Biochemist: The target is a response regulator from Gammaproteobacteria, possibly just one domain of it.
Target sequence: MKPLQRILHVEDDISIQEVTKLALEVVGGLEITSCDDGQAAIARAHEWQPDLVLLDVMMPGIDGPTTLAKLREQPSTQSIPVVFIPPHSRGC
Starting binder: DNTFRIVFPNGTIIELEADEGIEERLDELLKQAEKVIRENMSDEKADSMIRIIRVVIEFLKLLYKLQQ

A model of the two together, with the target as the first chain:
Amino acid sequence: MKPLQRILHVEDDISIQEVTKLALEVVGGLEITSCDDGQAAIARAHEWQPDLVLLDVMMPGIDGPTTLAKLREQPSTQSIPVVFIPPHSRGC
Amino acid sequence: DNTFRIVFPNGTIIELEADEGIEERLDELLKQAEKVIRENMSDEKADSMIRIIRVVIEFLKLLYKLQQ
Repeated sequence: MKPLQRILHVEDDISIQEVTKLALEVVGGLEITSCDDGQAAIARAHEWQPDLVLLDVMMPGIDGPTTLAKLREQPSTQSIPVVFIPPHSRGC
Repeated sequence: DNTFRIVFPNGTIIELEADEGIEERLDELLKQAEKVIRENMSDEKADSMIRIIRVVIEFLKLLYKLQQ
């Protein structure tokens, strides 16, 4: 048995990236990769093929809805569920 | 916008507001997500995806406890 439980986390705040990664890997035994923005997420989702994309709403560059639309246009990623997380104002 | 949202490939969207009392509503959201997942995936993929979503929900519950 070798289920790959991959989550791509899109978040520009490095502290939030680290906390989320620790929580999901330690608590859930999942594999987490982080990206800083939506453009990187589209490329990384194609390359790494996550099972779920976790999007923070507060991203510089292209926003969450645009990132989602582009993931749905790309055949390799169009079937991946996307979760939007509301902003955490305590990210520093 | 303070909304937690799951967007499935078939266009289904499950939403809830991230405010006080979110823990009970997250359990209800999980039930809704399970139904959508089982309707749209084979049993093997559905079981795996439901486990992923459950872990994410438990993480969100933890985050909201720490913020209090």
Structures and changes in binding alike are computed here, and nothing has been measured. Take F4W, F8E and S48H together: two swaps on the binder's strand 1 and one on its helix 2. How does that design compare with the starting one, our first reference?

Structural biologist: It scores far below the reference. In the reference, F4 packs against the target's V83 and P86, F8 only grazes R72 and P81, and S48 has no lasting contact. The modelled complex with the swaps has no trustworthy pose, so the new contacts can't be read. E8 puts a charge where an aromatic ring sat, which may hurt, but the three swaps can't be separated.

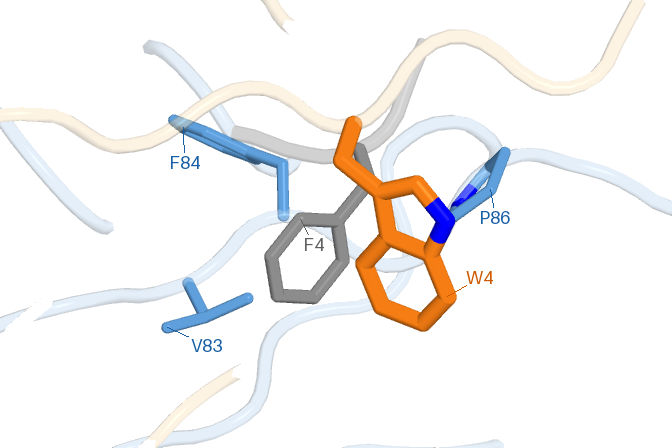
Close-up of F4W, with the old side chain gray, the new one orange and the target's V83, F84 and P86 blue. The close-ups each come from a single predicted structure, whose polar contacts are dashed; the text follows the consensus of the predictions, so the two can differ.

Biochemist: The reference stays as it was. Next, D1S in the leading loop with R5I on strand 1?

Structural biologist: Predicted binding is stronger, so both swaps carry forward into a new reference. Residue 5 pairs backbone to backbone with the target's F84 and packs on it, before and after. Isoleucine's apolar side chain may suit that aromatic neighbor, though arginine touches it too. D1 had only slight contact with P86 and P87, and S1 has none that lasts. Nothing here shows which swap brings the gain.

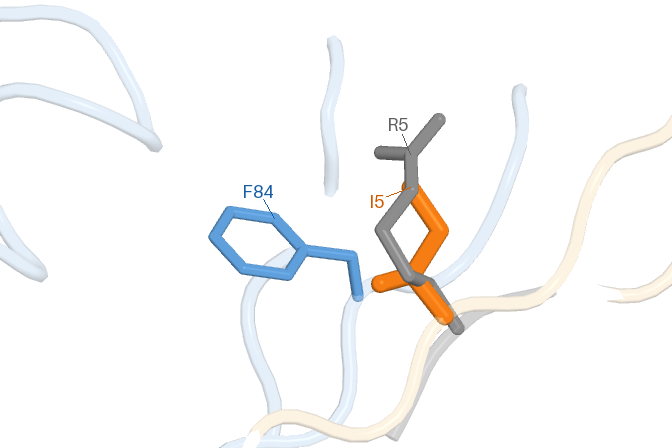
Close-up of R5I beside the target's F84.

Biochemist: From that reference, what about F8Y on strand 1 and M49D on helix 2?

Structural biologist: Together they are predicted to be very harmful. F8 now packs on the target's P81, and M49 lies against L4 and P81. With the swaps, the model finds no dependable pose. Aspartate is short and charged, a poor replacement for methionine in an apolar spot, which may explain much of the drop. F8Y is a gentler change, but it isn't tested alone.

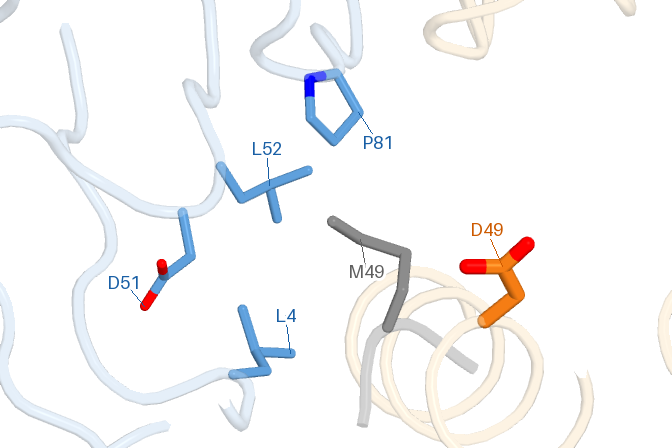
Close-up of M49D, with the target's L4, D51, L52 and P81.

Biochemist: So we keep the reference. How does F8M fare, paired with Y64A near the end of helix 2?

Structural biologist: Predicted affinity decreases sharply. F8 packs on the target's P81, while Y64 makes only light contact with P86. Both swaps remove an aromatic ring, and that may cost binding, but the pose is too uncertain to show what replaces the old contacts or which swap matters more.

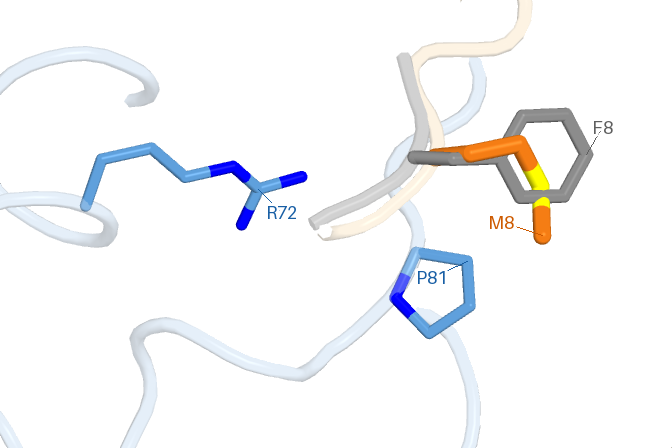
Close-up of F8M, with the target's R72 and P81.

Biochemist: The reference is unchanged, then. Try F4Y on strand 1 with R51F and I52H on helix 2.

Structural biologist: This design scores far below the reference. I52 sits among the target's L4, Q5, I7, L30 and L52, a mostly apolar group. R51's side chain hydrogen-bonds to the backbone of G28, and F4 packs on P86. Histidine is more polar than isoleucine and probably fits that group poorly. That is only an inference, because the pose is unreliable and three swaps came at once.

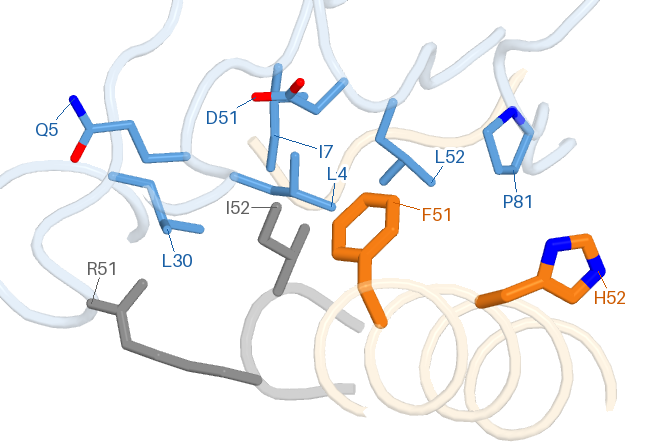
R51F and I52H laid onto the earlier design's pose, with the target's L4, Q5, I7, L30, D51, L52 and P81.

Biochemist: With the reference still in place, what do K45R, R51L and I52V do, all on helix 2?

Structural biologist: Predicted binding is much weaker. This time the contacts can be read. V52 keeps the target's Q5, I7 and L52 but loses L4 and L30, as might be expected of a smaller side chain. L51 gives up the hydrogen bond to G28's backbone and packs on Q5 instead. R45 leaves L4 for a faint touch on S79. Any of these losses could contribute.

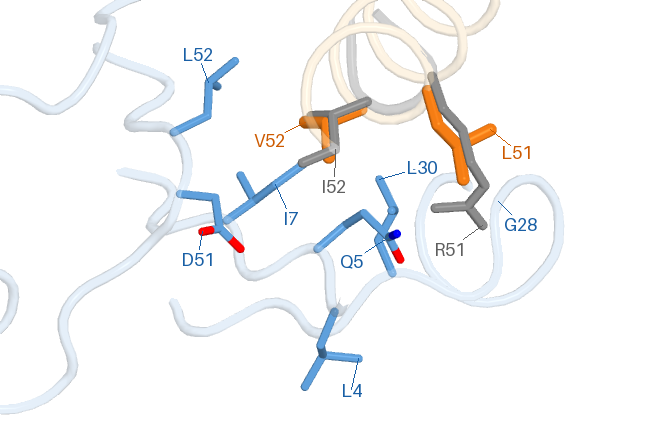
Close-up of R51L and I52V, with the target's L4, Q5, I7, G28, L30, D51 and L52.

Biochemist: None of those is kept. On strand 1, how about F4Y, I5V and F8L?

Structural biologist: The trio is predicted to be very harmful. Y4 still packs on the target's P86, and V5 keeps both its backbone pairing and its packing with F84. L8, however, has no lasting contact where F8 packed on P81, perhaps because leucine lacks the flat aromatic ring. Elsewhere, V7 loses F84 and L60 loses I85, while V56 gains L52. The cause can't be pinned to one swap.

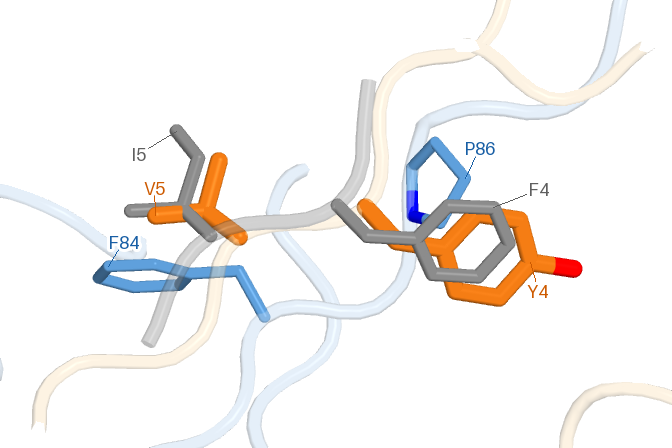
Close-up of F4Y and I5V, with the target's F84 and P86.

Biochemist: The reference holds. What if I5R restores the original arginine, alongside K45Y and L60M on helix 2?

Structural biologist: As a set, they are predicted to be harmless: the design scores level with the reference, which stays. R5 keeps the pairing and packing with the target's F84, perhaps because arginine's long carbon chain can still cover an aromatic ring. Y45 packs on M1 as well as L4, and M60 adds P86 to I85. N2 loses P86, so gains and losses may offset each other.

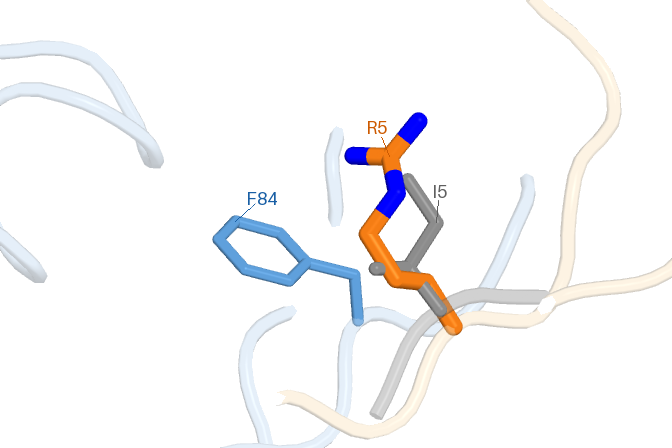
Close-up of I5R beside the target's F84.

Biochemist: Then I5 remains. Now I52L and V55I, both on helix 2?

Structural biologist: The design scores above the reference and replaces it. L52 still packs on the target's L4, Q5, I7 and L30, though it loses the target's own L52. I55 holds the same neighbors as V55, G28 and L30, and its extra carbon may fill that space better. Y64 gains I85, whereas K45 loses L4 and R51 loses its bond to G28's backbone. The two swaps share the credit.

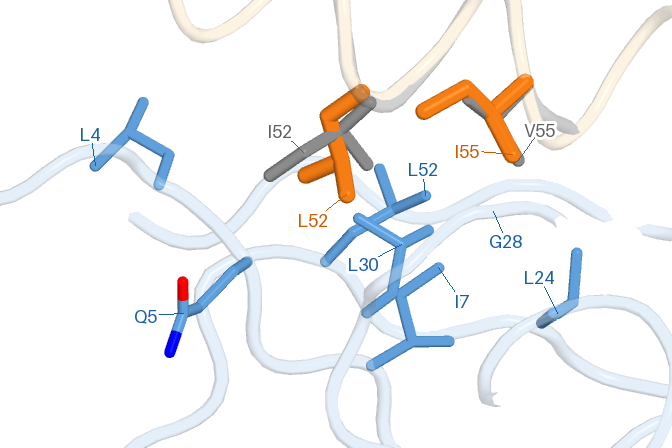
Close-up of I52L and V55I, with the target's L4, Q5, I7, L24, G28, L30 and L52.

Biochemist: Building on those, what about F4Y again, with I53M and Q67L on helix 2?

Structural biologist: Predicted affinity increases, and all three swaps carry forward. M53 packs on the target's L52 and V83, where I53 barely reached L52; methionine's longer, flexible side chain may explain that. Y4 keeps P86, and L67 keeps H88. There is a price: Y64 loses its contacts with I85 and P86, including a hydrogen bond. The gain belongs to the set, not to any one swap.

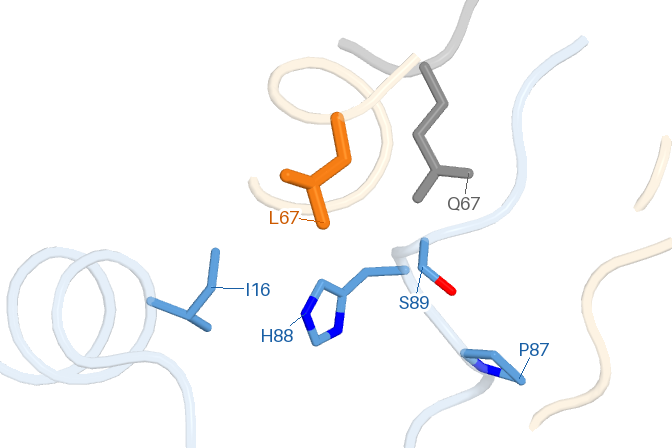
Close-up of Q67L, with the target's I16, P87, H88 and S89.

Biochemist: Against this newer reference, consider T3E on strand 1 and E17P on strand 2.

Structural biologist: Predicted binding is much weaker. The contacts don't explain it: residue 17 has no lasting contact before or after, E3 only brushes the target's F84 and P86, and A18 even gains P86. Proline restricts the backbone, so it may disturb the binder's own strand 2, but that remains a guess.

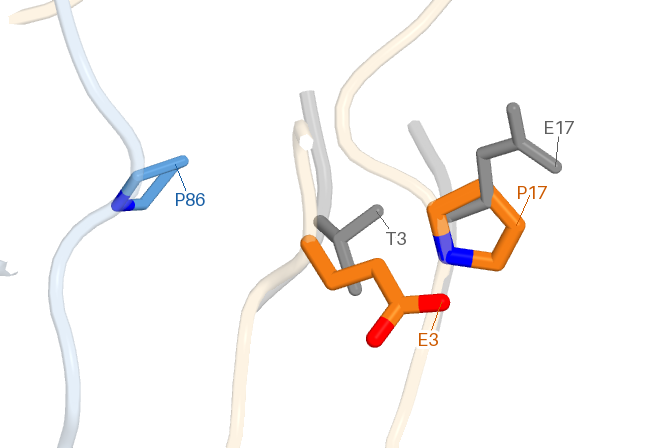
Close-up of T3E and E17P near the target's P86.

Biochemist: Neither is kept. Does T3E do any differently with D43G and K45E, both on helix 2?

Structural biologist: The design still scores below the reference, plainly but not drastically. K45 packs on the target's M1 and L4, while E45 only skims them, perhaps because glutamate is shorter. E3 lightly touches F84, I85 and P86, and residue 43 has no lasting contact either way. The weaker hold at 45 is the clearest change, though not a proven cause.

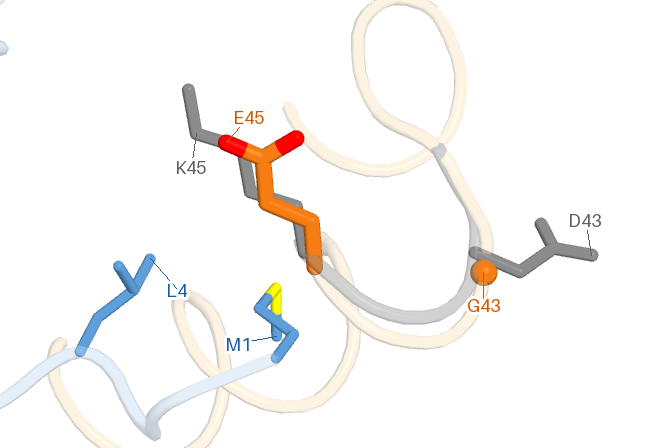
Close-up of D43G and K45E, with the target's M1 and L4.

Biochemist: So T3 and K45 stay. How about S1N in the loop, with K45Y and L52G on helix 2?

Structural biologist: Together they are predicted to be very harmful, and the pose can't be trusted. L52 packs on the target's Q5, I7, L30 and L52. Glycine has no side chain to fill that space, which makes L52G the likeliest culprit. K45Y was part of a design that held level earlier, and S1 had no lasting contact to lose.

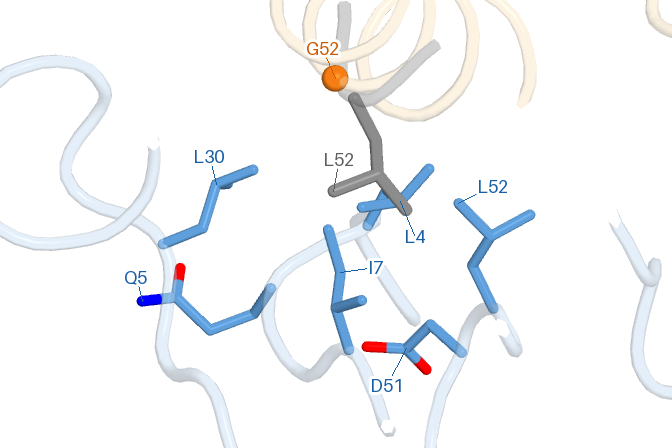
Close-up of L52G, with the target's L4, Q5, I7, L30, D51 and L52.

Biochemist: The reference is intact. Next come T3E once more, L16A on strand 2 and K31E on helix 1.

Structural biologist: This set is predicted to be helpful and becomes the new reference. The contacts offer little explanation. Residues 16 and 31 have no lasting contact with the target, and E3 just grazes F84 and P86. Y4 gains I85, but M53 loses V83. The benefit might come through the binder itself. T3E is evidently tolerable in this company, which casts more suspicion on E17P in the earlier pair.

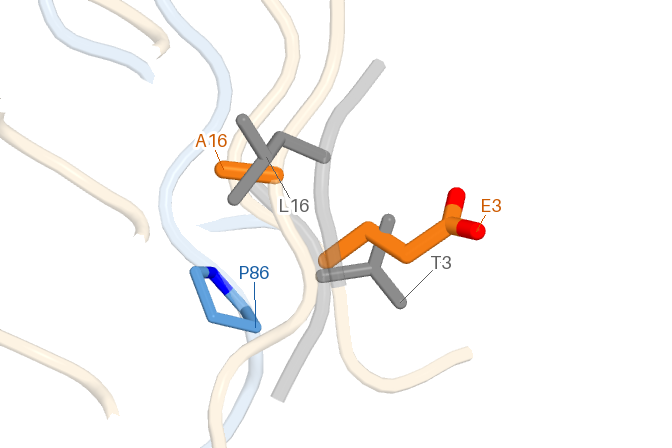
Close-up of T3E and L16A near the target's P86.

Biochemist: With those three in place, what do I5V and F8H do on strand 1?

Structural biologist: Predicted affinity decreases sharply, with no reliable pose. I5 pairs with and packs on the target's F84; F8 only lightly meets R72 and P81. Histidine is more polar than phenylalanine, which may matter even at that edge. Valine is a smaller change, but the pair leaves its share unknown.

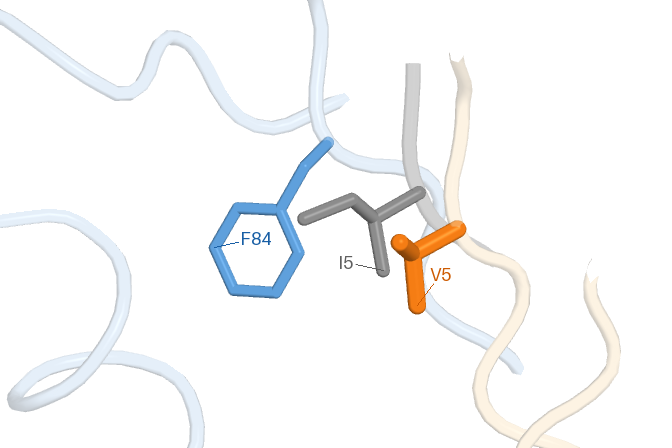
Close-up of I5V beside the target's F84.

Biochemist: Both revert. Try S1W in the loop, V7Y on strand 1 and F59S on helix 2.

Structural biologist: The design scores far below the reference. F59 packs on the target's V19, T20, A23 and L24, but S59 keeps only L24; a small, polar serine probably leaves this largely apolar pocket underfilled. W1 gains V57, F84, P86 and P87, and Y7 retains all of V7's contacts. New contacts evidently don't guarantee a better prediction.

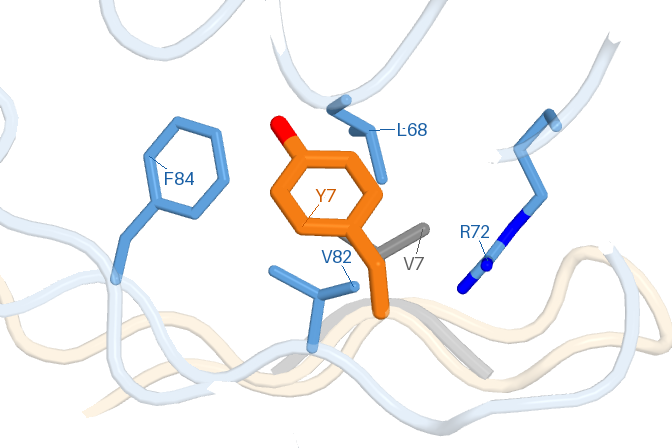
Close-up of V7Y, with the target's L68, R72, V82 and F84.

Biochemist: The reference stands. What about V7W, with M49R and L67Y on helix 2?

Structural biologist: Predicted binding is much weaker. V7 packs on the target's L68 and F84 and makes backbone hydrogen bonds with R72 and V82. W7 loses F84 and the R72 bond, perhaps because tryptophan is too large there. Y67 loses its backbone bond to H88, and K45 and S48 let go of the target's first residues. R49 still touches L4 and P81, so contacts alone don't indict it.

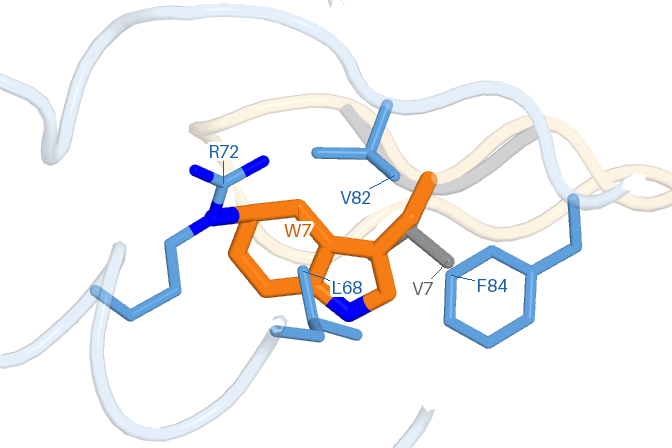
Close-up of V7W, with the target's L68, R72, V82 and F84.

Biochemist: None carries over. How do S48Y and L66R on helix 2 compare?

Structural biologist: As a pair, they are predicted to be very harmful. S48's side chain hydrogen-bonds to the backbone of the target's L4. Y48 still packs on L4 but loses that bond, possibly because it is so much bulkier. Nearby, E44 loses M1 and K45 loses L4. Residue 66 barely meets V19 in either form, so its part is unclear.

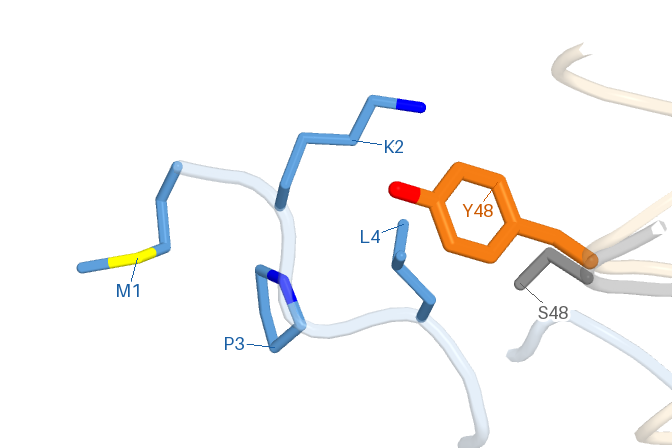
Close-up of S48Y, with the target's M1, K2, P3 and L4.

Biochemist: S48 and L66 remain. And P9R in the loop after strand 1, with L67H on helix 2?

Structural biologist: It scores far below the reference, which is kept. P9 packs on the target's S79 and P81, but R9 keeps only S79. L67 packs on I16 and H88 and has a backbone bond to H88; H67 keeps only the packing on H88. Both swaps put a more polar side chain at an apolar contact, a plausible reason for the drop. F8 does gain P81.

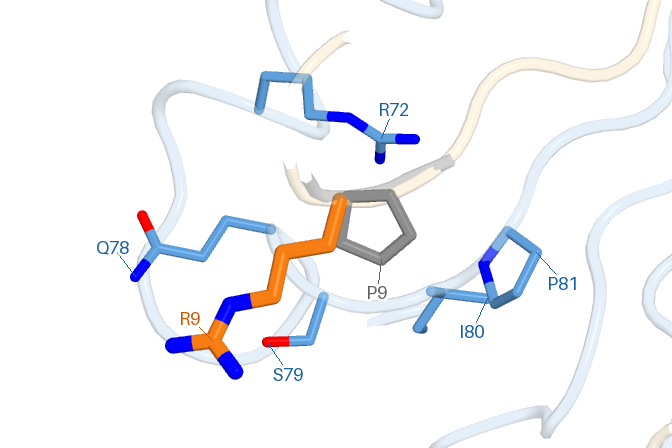
Close-up of P9R, with the target's R72, Q78, S79, I80 and P81.

Biochemist: Which design is best overall, then?

Structural biologist: The one that gained T3E, L16A and K31E. It also carries D1S, F4Y, R5I, I52L, I53M, V55I and Q67L, and it scores far above the starting design, with a confidently modelled interface.
Best design: SNEYIIVFPNGTIIEAEADEGIEERLDELLEQAEKVIRENMSDEKADSMIRLMRIVIEFLKLLYKLLQ

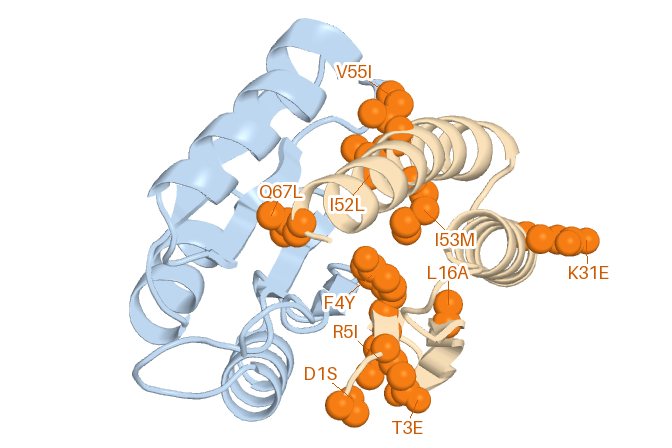
The whole complex, target pale blue and binder pale orange, with the side chains that differ from the start as orange spheres.

Biochemist: What does this target want from a binder?

Structural biologist: The predictions favor two contact surfaces. On strand 1, residues 5 and 7 pair with the target's edge at F84 and V82. Isoleucine suits position 5, though arginine held level in one set; a compact valine is the safe choice at 7. Position 4 takes phenylalanine or tyrosine against P86. F8 is worth keeping: each of its five replacements sat in a design that scored far lower, always with other swaps. P9 should stay apolar.

Helix 2 needs apolar side chains that fit: leucine at 52, isoleucine at 55, phenylalanine at 59, methionine at 49 and 53, and leucine at 67. Position 45 favors a long side chain that reaches M1 and L4, and 48 a small serine that can bond to L4's backbone.

What to avoid is charge, strong polarity or missing bulk in the apolar contacts, oversized side chains at 7 and 48, and probably proline at 17. Most of these lessons come from combined swaps, so they are leanings, not rules. The helpful set at 3, 16 and 31 is a reminder that contacts don't explain everything.